# Variants of a minibinder against nucleoid-associated protein BCc_301

The target is nucleoid-associated protein BCc_301 from Buchnera aphidicola subsp. Cinara cedri.

Target sequence: MYTKEKINELMEKAQVMKKEMEKIQKDIKMTKIKGESGAGLVTIFMNGNYNCRKTKINDEIWNEKNKILIQDLITSAINNAVNKITELQKKKIILKTPFHNE

Starting binder sequence: MEELLERLERLAERVERLNRRFVRESLLAGTELGRRIRESGRQLTLAEFVRLREEIAAVLAELERRRRRAAQ

Predicted complex (target, then binder):
């Protein structure tokens, strides 16, 4: 059975938790990440939500003889970006307001 | 009203468990075990965090509506 005091406490703590989660989610969305391969020959620009904003391929490798190389570099750059974002999310998704522990 | 409060408590507990899992996976970053977890696809995702936030927001909104109605 919930008293009015317990209801108020629970709702207030949950509201604080919700707002903290919203701030974390916004911070992740606004974070920009570069995935790179071949020492910068291919660069993938993503945000913390895995949204790709731009890709860049250095003109020096852009010709038909390098098709397989370019494909491999794109794959590597995407994986590089994804790994960075995954680690970023783990670091940022840490709540500061414990719900049940003092 | 009680059912919603119980659900809110359970959602908060799930968020706390998710937070502990994120802390653990952050500590494993750069290790062989952390690499294996990432490659397996079983690693935690932001989607789980977002879903829990949305569920908490929905329960809070309904609780606020019911408290407003009871105060009329």
């Amino acid at each position: 059975m919930y008293t009015k005091e317990k209801i108020n406490e629970l709702m207030e703590k949950a509201q604080v938790m919700k707002k903290e989660m919203e701030k974390i989610q916004k911070d992740i969305k606004m974070t920009k990440i570069k995935g790179e391969s071949g020492a910068g020959l291919v660069t993938i620009f993503m945000n913390g939500n895995y949204n790709c904003r731009k890709t860049k391929i250095n003109d020096e490798i852009w010709n038909e003889k390098n098709k397989i190389l370019i494909q491999d570099l794109i794959t590597s750059a995407i994986n590089n970006a994804v790994n960075k974002i995954t680690e970023l999310q783990k670091k940022k998704i840490i709540l500061k307001t414990p719900f049940h522990n003092e | 009203m009680e059912e919603l409060l119980e659900r809110l408590e359970r959602l908060a507990e799930r968020v706390e468990r998710l937070n502990r899992r994120f802390v653990r996976e952050s500590l494993l970053a750069g290790t062989e075990l952390g690499r294996r977890i990432r490659e397996s696809g079983r690693q935690l995702t932001l989607a789980e965090f977002v879903r829990l936030r949305e569920e908490i927001a929905a329960v809070l909104a309904e609780l606020e509506r019911r408290r407003r109605r009871a105060a009329q």

Every structure and outcome here reflects how a computational model sees the interface, and none is a laboratory measurement.

## Variant 1: A57W

The verdict on A57W is sharply reduced predicted binding relative to the starting design. Binder Ala57, in helix 3, rests against target Lys18. With tryptophan there, the binder cannot be placed reliably, so there are no new contacts to interpret. A plausible inference is that the site has room for a methyl group but not for a bulky indole ring. The starting design remains the incumbent, the best design so far and the parent of the next variant.

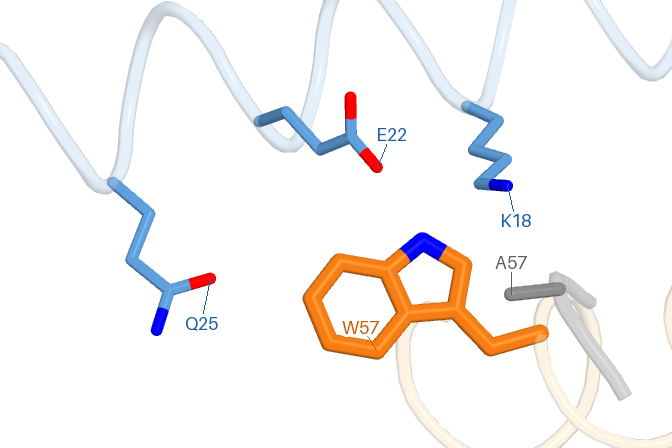
A57W near target Lys18, Glu22 and Gln25, with the old side chain in gray, the new one in orange and target residues in blue. The close-ups each come from a single predicted structure, whose polar contacts are dashed; the text goes by what most predictions agree on, which may be fewer bonds.

## Variant 2: S26E and R67L

Summary for S26E with R67L: a neutral change in the prediction, so the incumbent stays. Binder Arg67, in helix 3, hydrogen-bonds to target Asn8 and lies against target Met11. Leucine keeps the methionine contact but has no side-chain donor for the bond. Binder position 26, in helix 1, makes no consistent contact as either serine or glutamate. The hydrogen bond therefore looks dispensable.

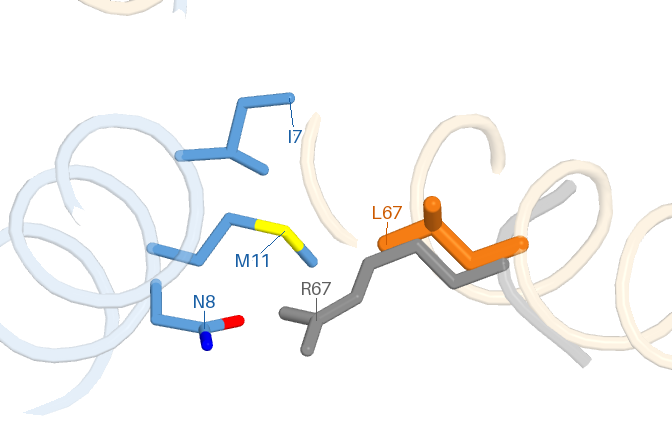
R67L beside target Ile7, Asn8 and Met11.

## Variant 3: L18F and F22A

Our calculations indicate that L18F with F22A favors complex formation with the target. Both positions lie in binder helix 1. Beforehand, Leu18 has no lasting contact, while Phe22 meets target Lys90 and Ile93. Afterward, the new Phe18 takes over target Ile93, and the small Ala22 sits against target Ile94.

In effect, the aromatic ring moves by one helical turn, which may fit it better to this hydrophobic stretch. Neither mutation is tested alone, so the credit belongs to the pair. Both pass into the new incumbent.

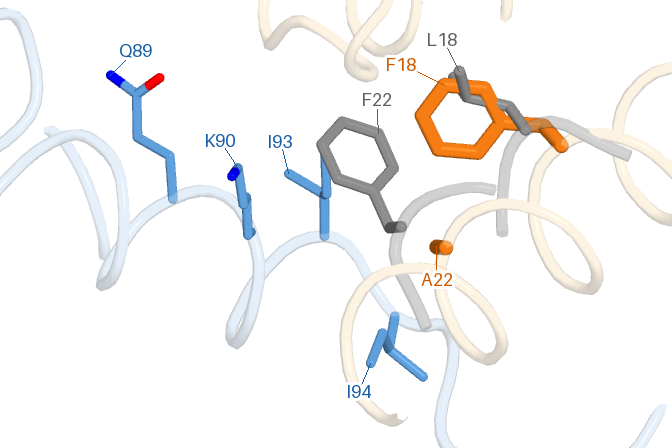
L18F and F22A with target Gln89, Lys90, Ile93 and Ile94.

## Variant 4: L8Y and L52V

The verdict on L8Y with L52V is greatly reduced predicted binding, and both are discarded. Binder Leu8, in helix 1, nestles against target Leu10 and Ala14, while Leu52, in helix 3, only grazes target Met21. The variant yields no trustworthy arrangement of the complex. Tyrosine may be too large and polar for this nonpolar site, but valine could also weaken the binder's own helix, and the two effects cannot be separated.

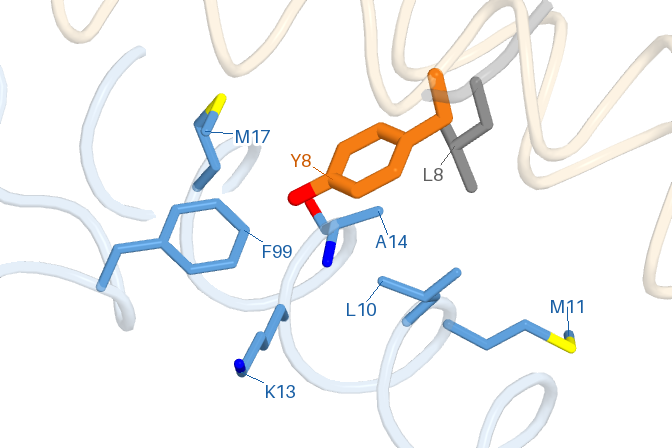
L8Y among target Leu10, Met11, Lys13, Ala14, Met17 and Phe99.

## Variant 5: E6R and R53A

Summary for E6R with R53A: a neutral change in modelled binding, and neither is kept. Binder position 6, in helix 1, touches target Tyr2 with either charge. In helix 3, binder Arg53 contacts target Met21, forms a salt bridge with Glu22 and hydrogen-bonds to Gln25. Alanine retains only the methionine contact.

Meanwhile, binder Leu8, Ala12 and Val15 gain contacts with target methionines. These may compensate, or the lost polar bonds may be worth little because water competes for the same groups.

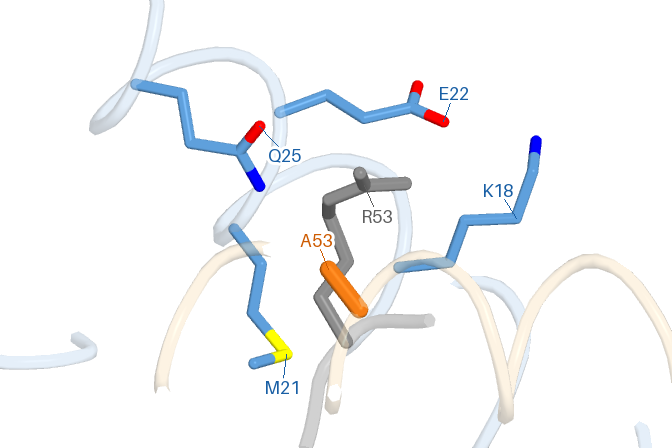
R53A facing target Lys18, Met21, Glu22 and Gln25.

## Variant 6: L5E and V23E

Our calculations indicate that L5E with V23E strongly disfavors complex formation. In helix 1, binder Leu5 lies against target Tyr2 and Ile7. Glutamate instead meets target Leu10 and forms a salt bridge with Lys6, while binder Glu2, Glu6 and Glu9 each lose an interaction with target Tyr2. Farther along the helix, binder position 23 only brushes target Ile94, before and after.

The likeliest reading is that a charge at position 5 disrupts a hydrophobic patch and the new salt bridge cannot repay the loss, although V23E may share the blame. The incumbent stands.

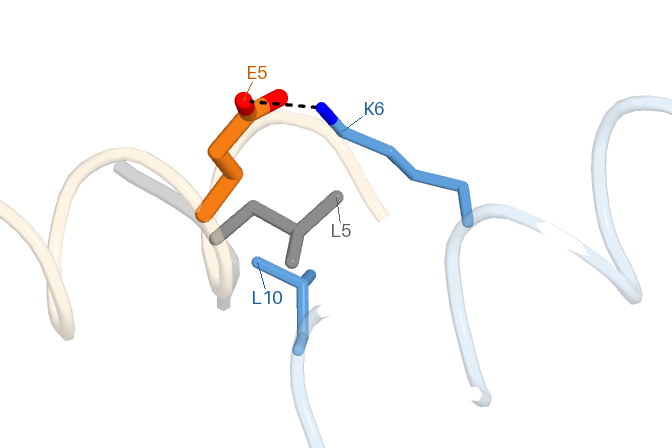
L5E near target Lys6 and Leu10, with the old binder laid onto the new pose.

## Variant 7: L5I, F49V and L63M

The verdict on L5I, F49V and L63M together is reduced predicted binding, so none is retained. Binder Ile5 preserves the contacts with target Tyr2 and Ile7, and Met63, in helix 3, preserves the one with target Met11. Binder Phe49, also in helix 3, spans target Met21, Ile24, Gln25, Ile93 and Leu95, whereas valine reaches only Met21 and Ile93.

The ring bridges two distant segments of the target chain, and shrinking it probably leaves that space underfilled. Some helix 1 contacts with target Tyr2 and Leu10 also disappear, so F49V need not be the only cause.

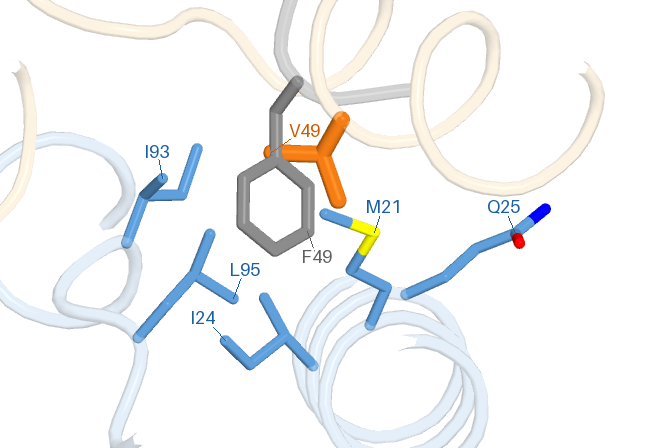
F49V among target Met21, Ile24, Gln25, Ile93 and Leu95.

## Variant 8: R67I

Summary for R67I: a neutral change by computation, leaving the incumbent in place. Isoleucine gives up the hydrogen bond from binder Arg67 to target Asn8 and maintains contact with target Met11. As with leucine earlier, a nonpolar side chain seems to serve about as well as arginine near this end of helix 3.

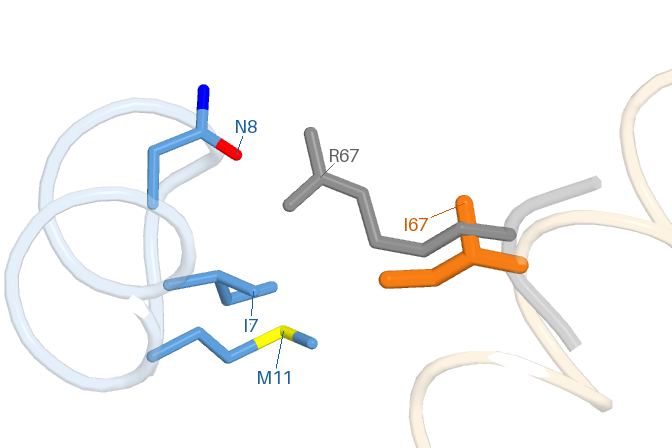
R67I beside target Ile7, Asn8 and Met11.

## Variant 9: V23E, V50A and R53A

Our calculations indicate that V23E, V50A and R53A together disfavor complex formation, and the incumbent is unchanged. Binder Val50, in helix 3, leans on target Gln25, which alanine hardly reaches. Binder Ala53 again keeps target Met21 while letting go of Glu22 and Gln25. Binder Glu23 stays at the fringe of target Ile94.

Since R53A is tolerated in variant 5, the cost may come from stripping both of these partners from target Gln25 at once. V23E is also suspect, as it appears in two unfavorable variants, though its contacts offer no explanation.

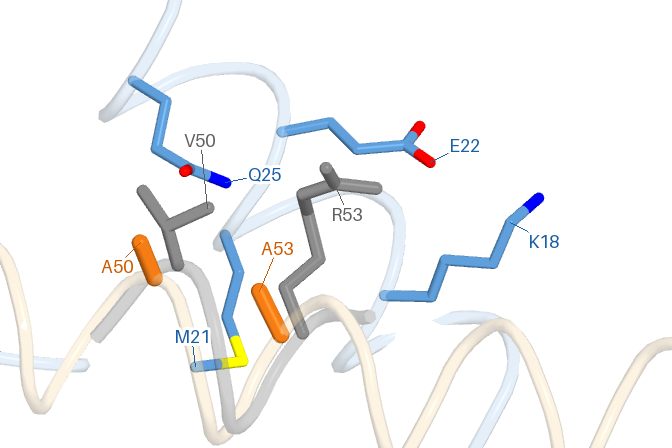
V50A and R53A opposite target Lys18, Met21, Glu22 and Gln25.

## Variant 10: E6R, A12I and S26E

The verdict on E6R, A12I and S26E is slightly improved predicted binding, and all three helix 1 mutations enter the incumbent. Binder Ala12 has no regular partner in the parent, but isoleucine reaches target Lys13, Ala14 and Met17. Binder Arg6 stays against target Tyr2 and adds a backbone hydrogen bond to it. Binder Glu26 lies along target Lys91 and Ile94, where serine only skims the latter.

E6R and S26E have each appeared in neutral combinations, which makes the added hydrophobic surface of Ile12 an attractive explanation, but no variant isolates it.

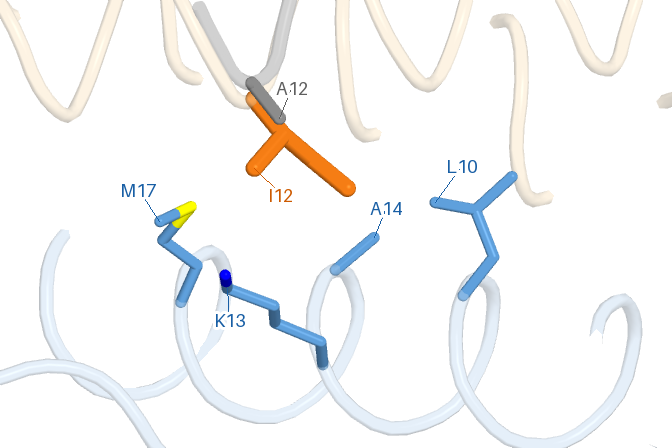
A12I with target Leu10, Lys13, Ala14 and Met17.

## Variant 11: V23N and R53Y

Summary for V23N with R53Y: a neutral change in predicted binding, and neither is carried forward. Binder Tyr53 extends across target Lys18, Met21, Glu22 and Gln25, replacing arginine's salt bridge to Glu22 with a hydrogen bond. Binder Asn23 trades a marginal contact with target Ile94 for a hydrogen bond to target Glu102. Elsewhere, binder Leu8 loses its packing against target Leu10 and Met11, so gains and losses may cancel.

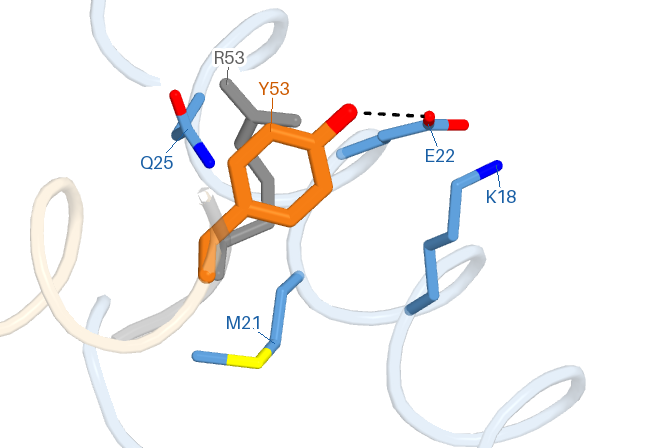
R53Y facing target Lys18, Met21, Glu22 and Gln25.

## Variant 12: L60T and R67L

Our calculations indicate that L60T with R67L is neutral toward complex formation, so the incumbent holds. Binder Leu60, in helix 3, covers target Met11, Ala14 and Gln15, all of which the smaller threonine merely grazes. Binder Leu67 lacks the bond to target Asn8 and only just reaches Ile7 and Met11. Thinner packing carries no evident penalty here, suggesting that this end of helix 3 is forgiving.

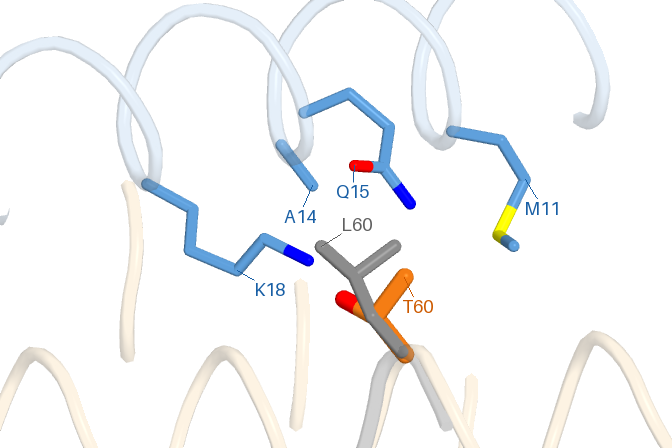
L60T near target Met11, Ala14, Gln15 and Lys18.

## Variant 13: R67L

The verdict on R67L alone is essentially unchanged predicted binding. Once more, the binder loses the hydrogen bond to target Asn8 and keeps contact with target Met11. Every substitution tried at this position is consistent with that bond contributing little. The incumbent keeps Arg67.

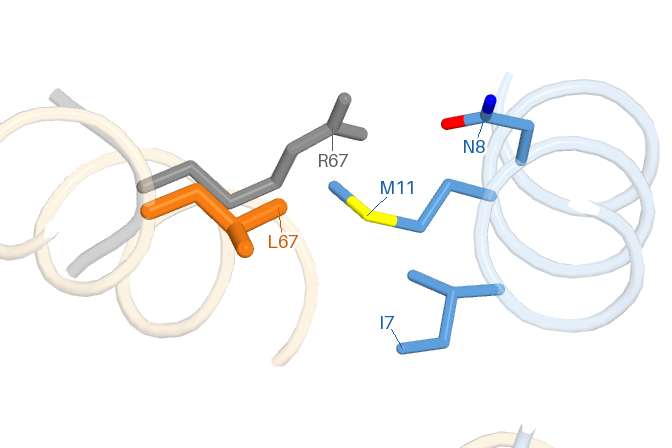
R67L with target Ile7, Asn8 and Met11.

## Variant 14: R53A

Summary for R53A alone: a neutral change in the model, and the incumbent keeps arginine. Binder Ala53 still touches target Met21, but the salt bridge to target Glu22 and the hydrogen bond to Gln25 are gone. A residue with many interactions can thus be replaceable. The result also suggests that the setback in variant 9 involves V23E or V50A, perhaps in concert with R53A.

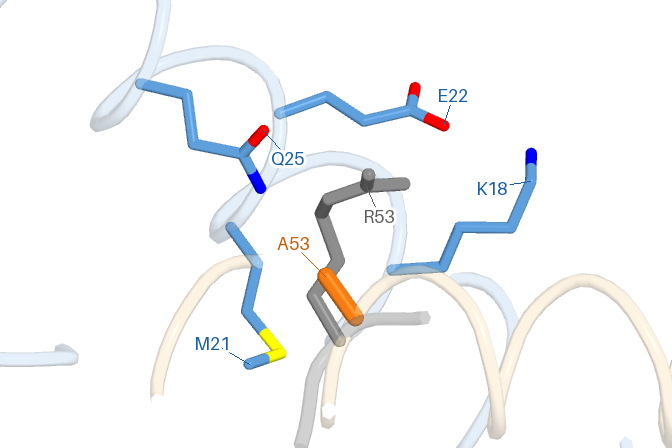
R53A near target Lys18, Met21, Glu22 and Gln25.

## Variant 15: Q43E

Our calculations indicate that Q43E slightly favors complex formation, and it joins the incumbent. Binder Gln43, in the loop before helix 3, makes only glancing contact with target Lys90. Glutamate, similar in size but negatively charged, settles against that lysine and forms a salt bridge.

With one mutation and no other contact changes, charge pairing is a reasonable explanation. Binder Arg38, in helix 2, also lies near target Lys90, so the carboxylate may ease repulsion between the two positive groups.

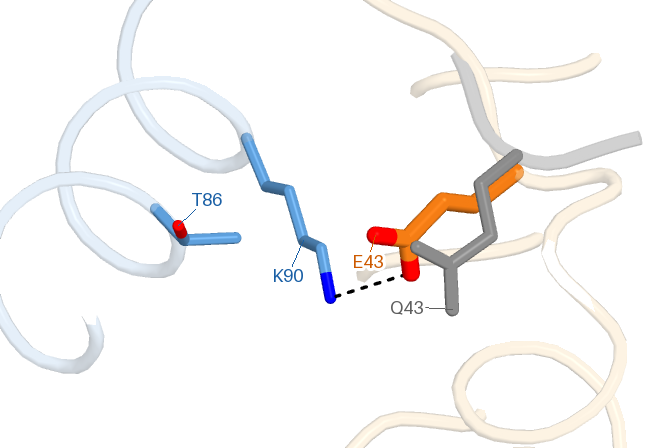
Q43E beside target Thr86 and Lys90.

## Variant 16: R6W and V23I

The verdict on R6W with V23I is about the same predicted binding, so neither is adopted. Binder Trp6 keeps the backbone hydrogen bond to target Tyr2 but loses arginine's packing there. Binder Ile23 makes fuller contact with target Ile94 than valine does. Either the changes offset each other, or added hydrophobic bulk matters little at these positions.

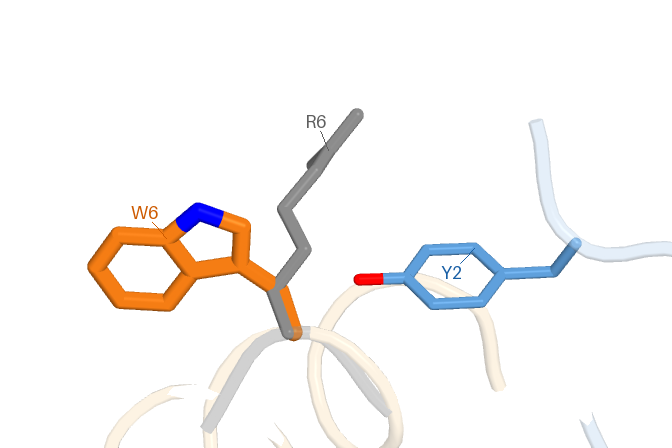
R6W next to target Tyr2.

## Variant 17: L44V

Summary for L44V: a neutral change in computed binding, and the incumbent keeps leucine. In the binder loop, Leu44 scarcely reaches target Ile93, whereas valine rests against it. Several helix 1 contacts lapse, including that of binder Glu26 with target Lys91, so a closer local fit appears to bring no net advantage.

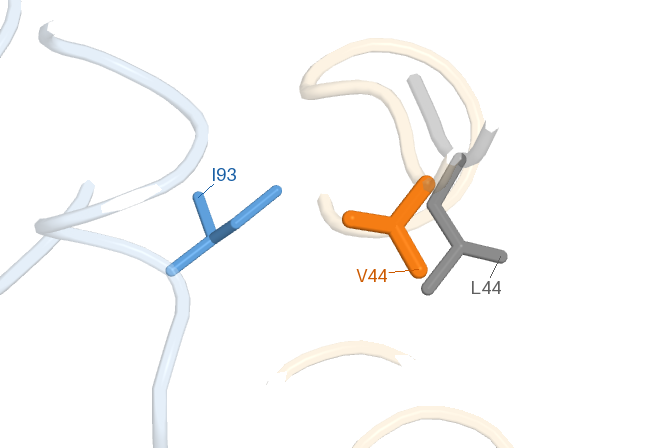
L44V beside target Ile93.

## The final design

The best design overall is variant 15, which carries E6R, A12I, L18F, F22A, S26E and Q43E. It ranks far above the start in predicted binding, and its interface is modelled with confidence.

Final binder sequence: MEELLRRLERLIERVERFNRRAVREELLAGTELGRRIRESGRELTLAEFVRLREEIAAVLAELERRRRRAAQ

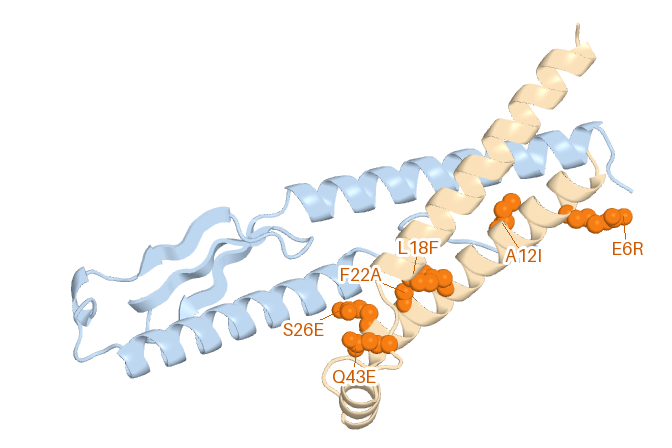
The whole final complex, with the target in pale blue, the binder in pale orange and side chains that differ from the start as orange spheres.

## What this target wants from a binder

The predictions favor a well-fitted hydrophobic face along binder helices 1 and 3. On helix 1, that means aliphatic side chains at position 5 against target Tyr2 and Ile7, at 8 against target Leu10 and Ala14, and at 12 against target Ala14 and Met17. Phenylalanine at binder position 18, paired with alanine at 22, covers target Ile93. On helix 3, the predictions favor a large ring at 49 between target Met21, Ile24, Ile93 and Leu95, a small residue at 57, and possibly valine at 50. Most of these preferences are inferred from combined mutations.

Polar interactions appear to offer less. Glutamate at binder position 43, opposite target Lys90, gives a slight predicted gain, while binder Arg53 and Arg67 can give up their polar bonds at little computed cost. Binder positions 6, 44 and 60 also tolerate the replacements tried.

The predictions argue most directly against tryptophan at binder position 57. With less certainty about the individual causes, they also discourage glutamate at 5 or 23, tyrosine at 8 combined with valine at 52, a smaller side chain at 49, and trimming 50 and 53 together.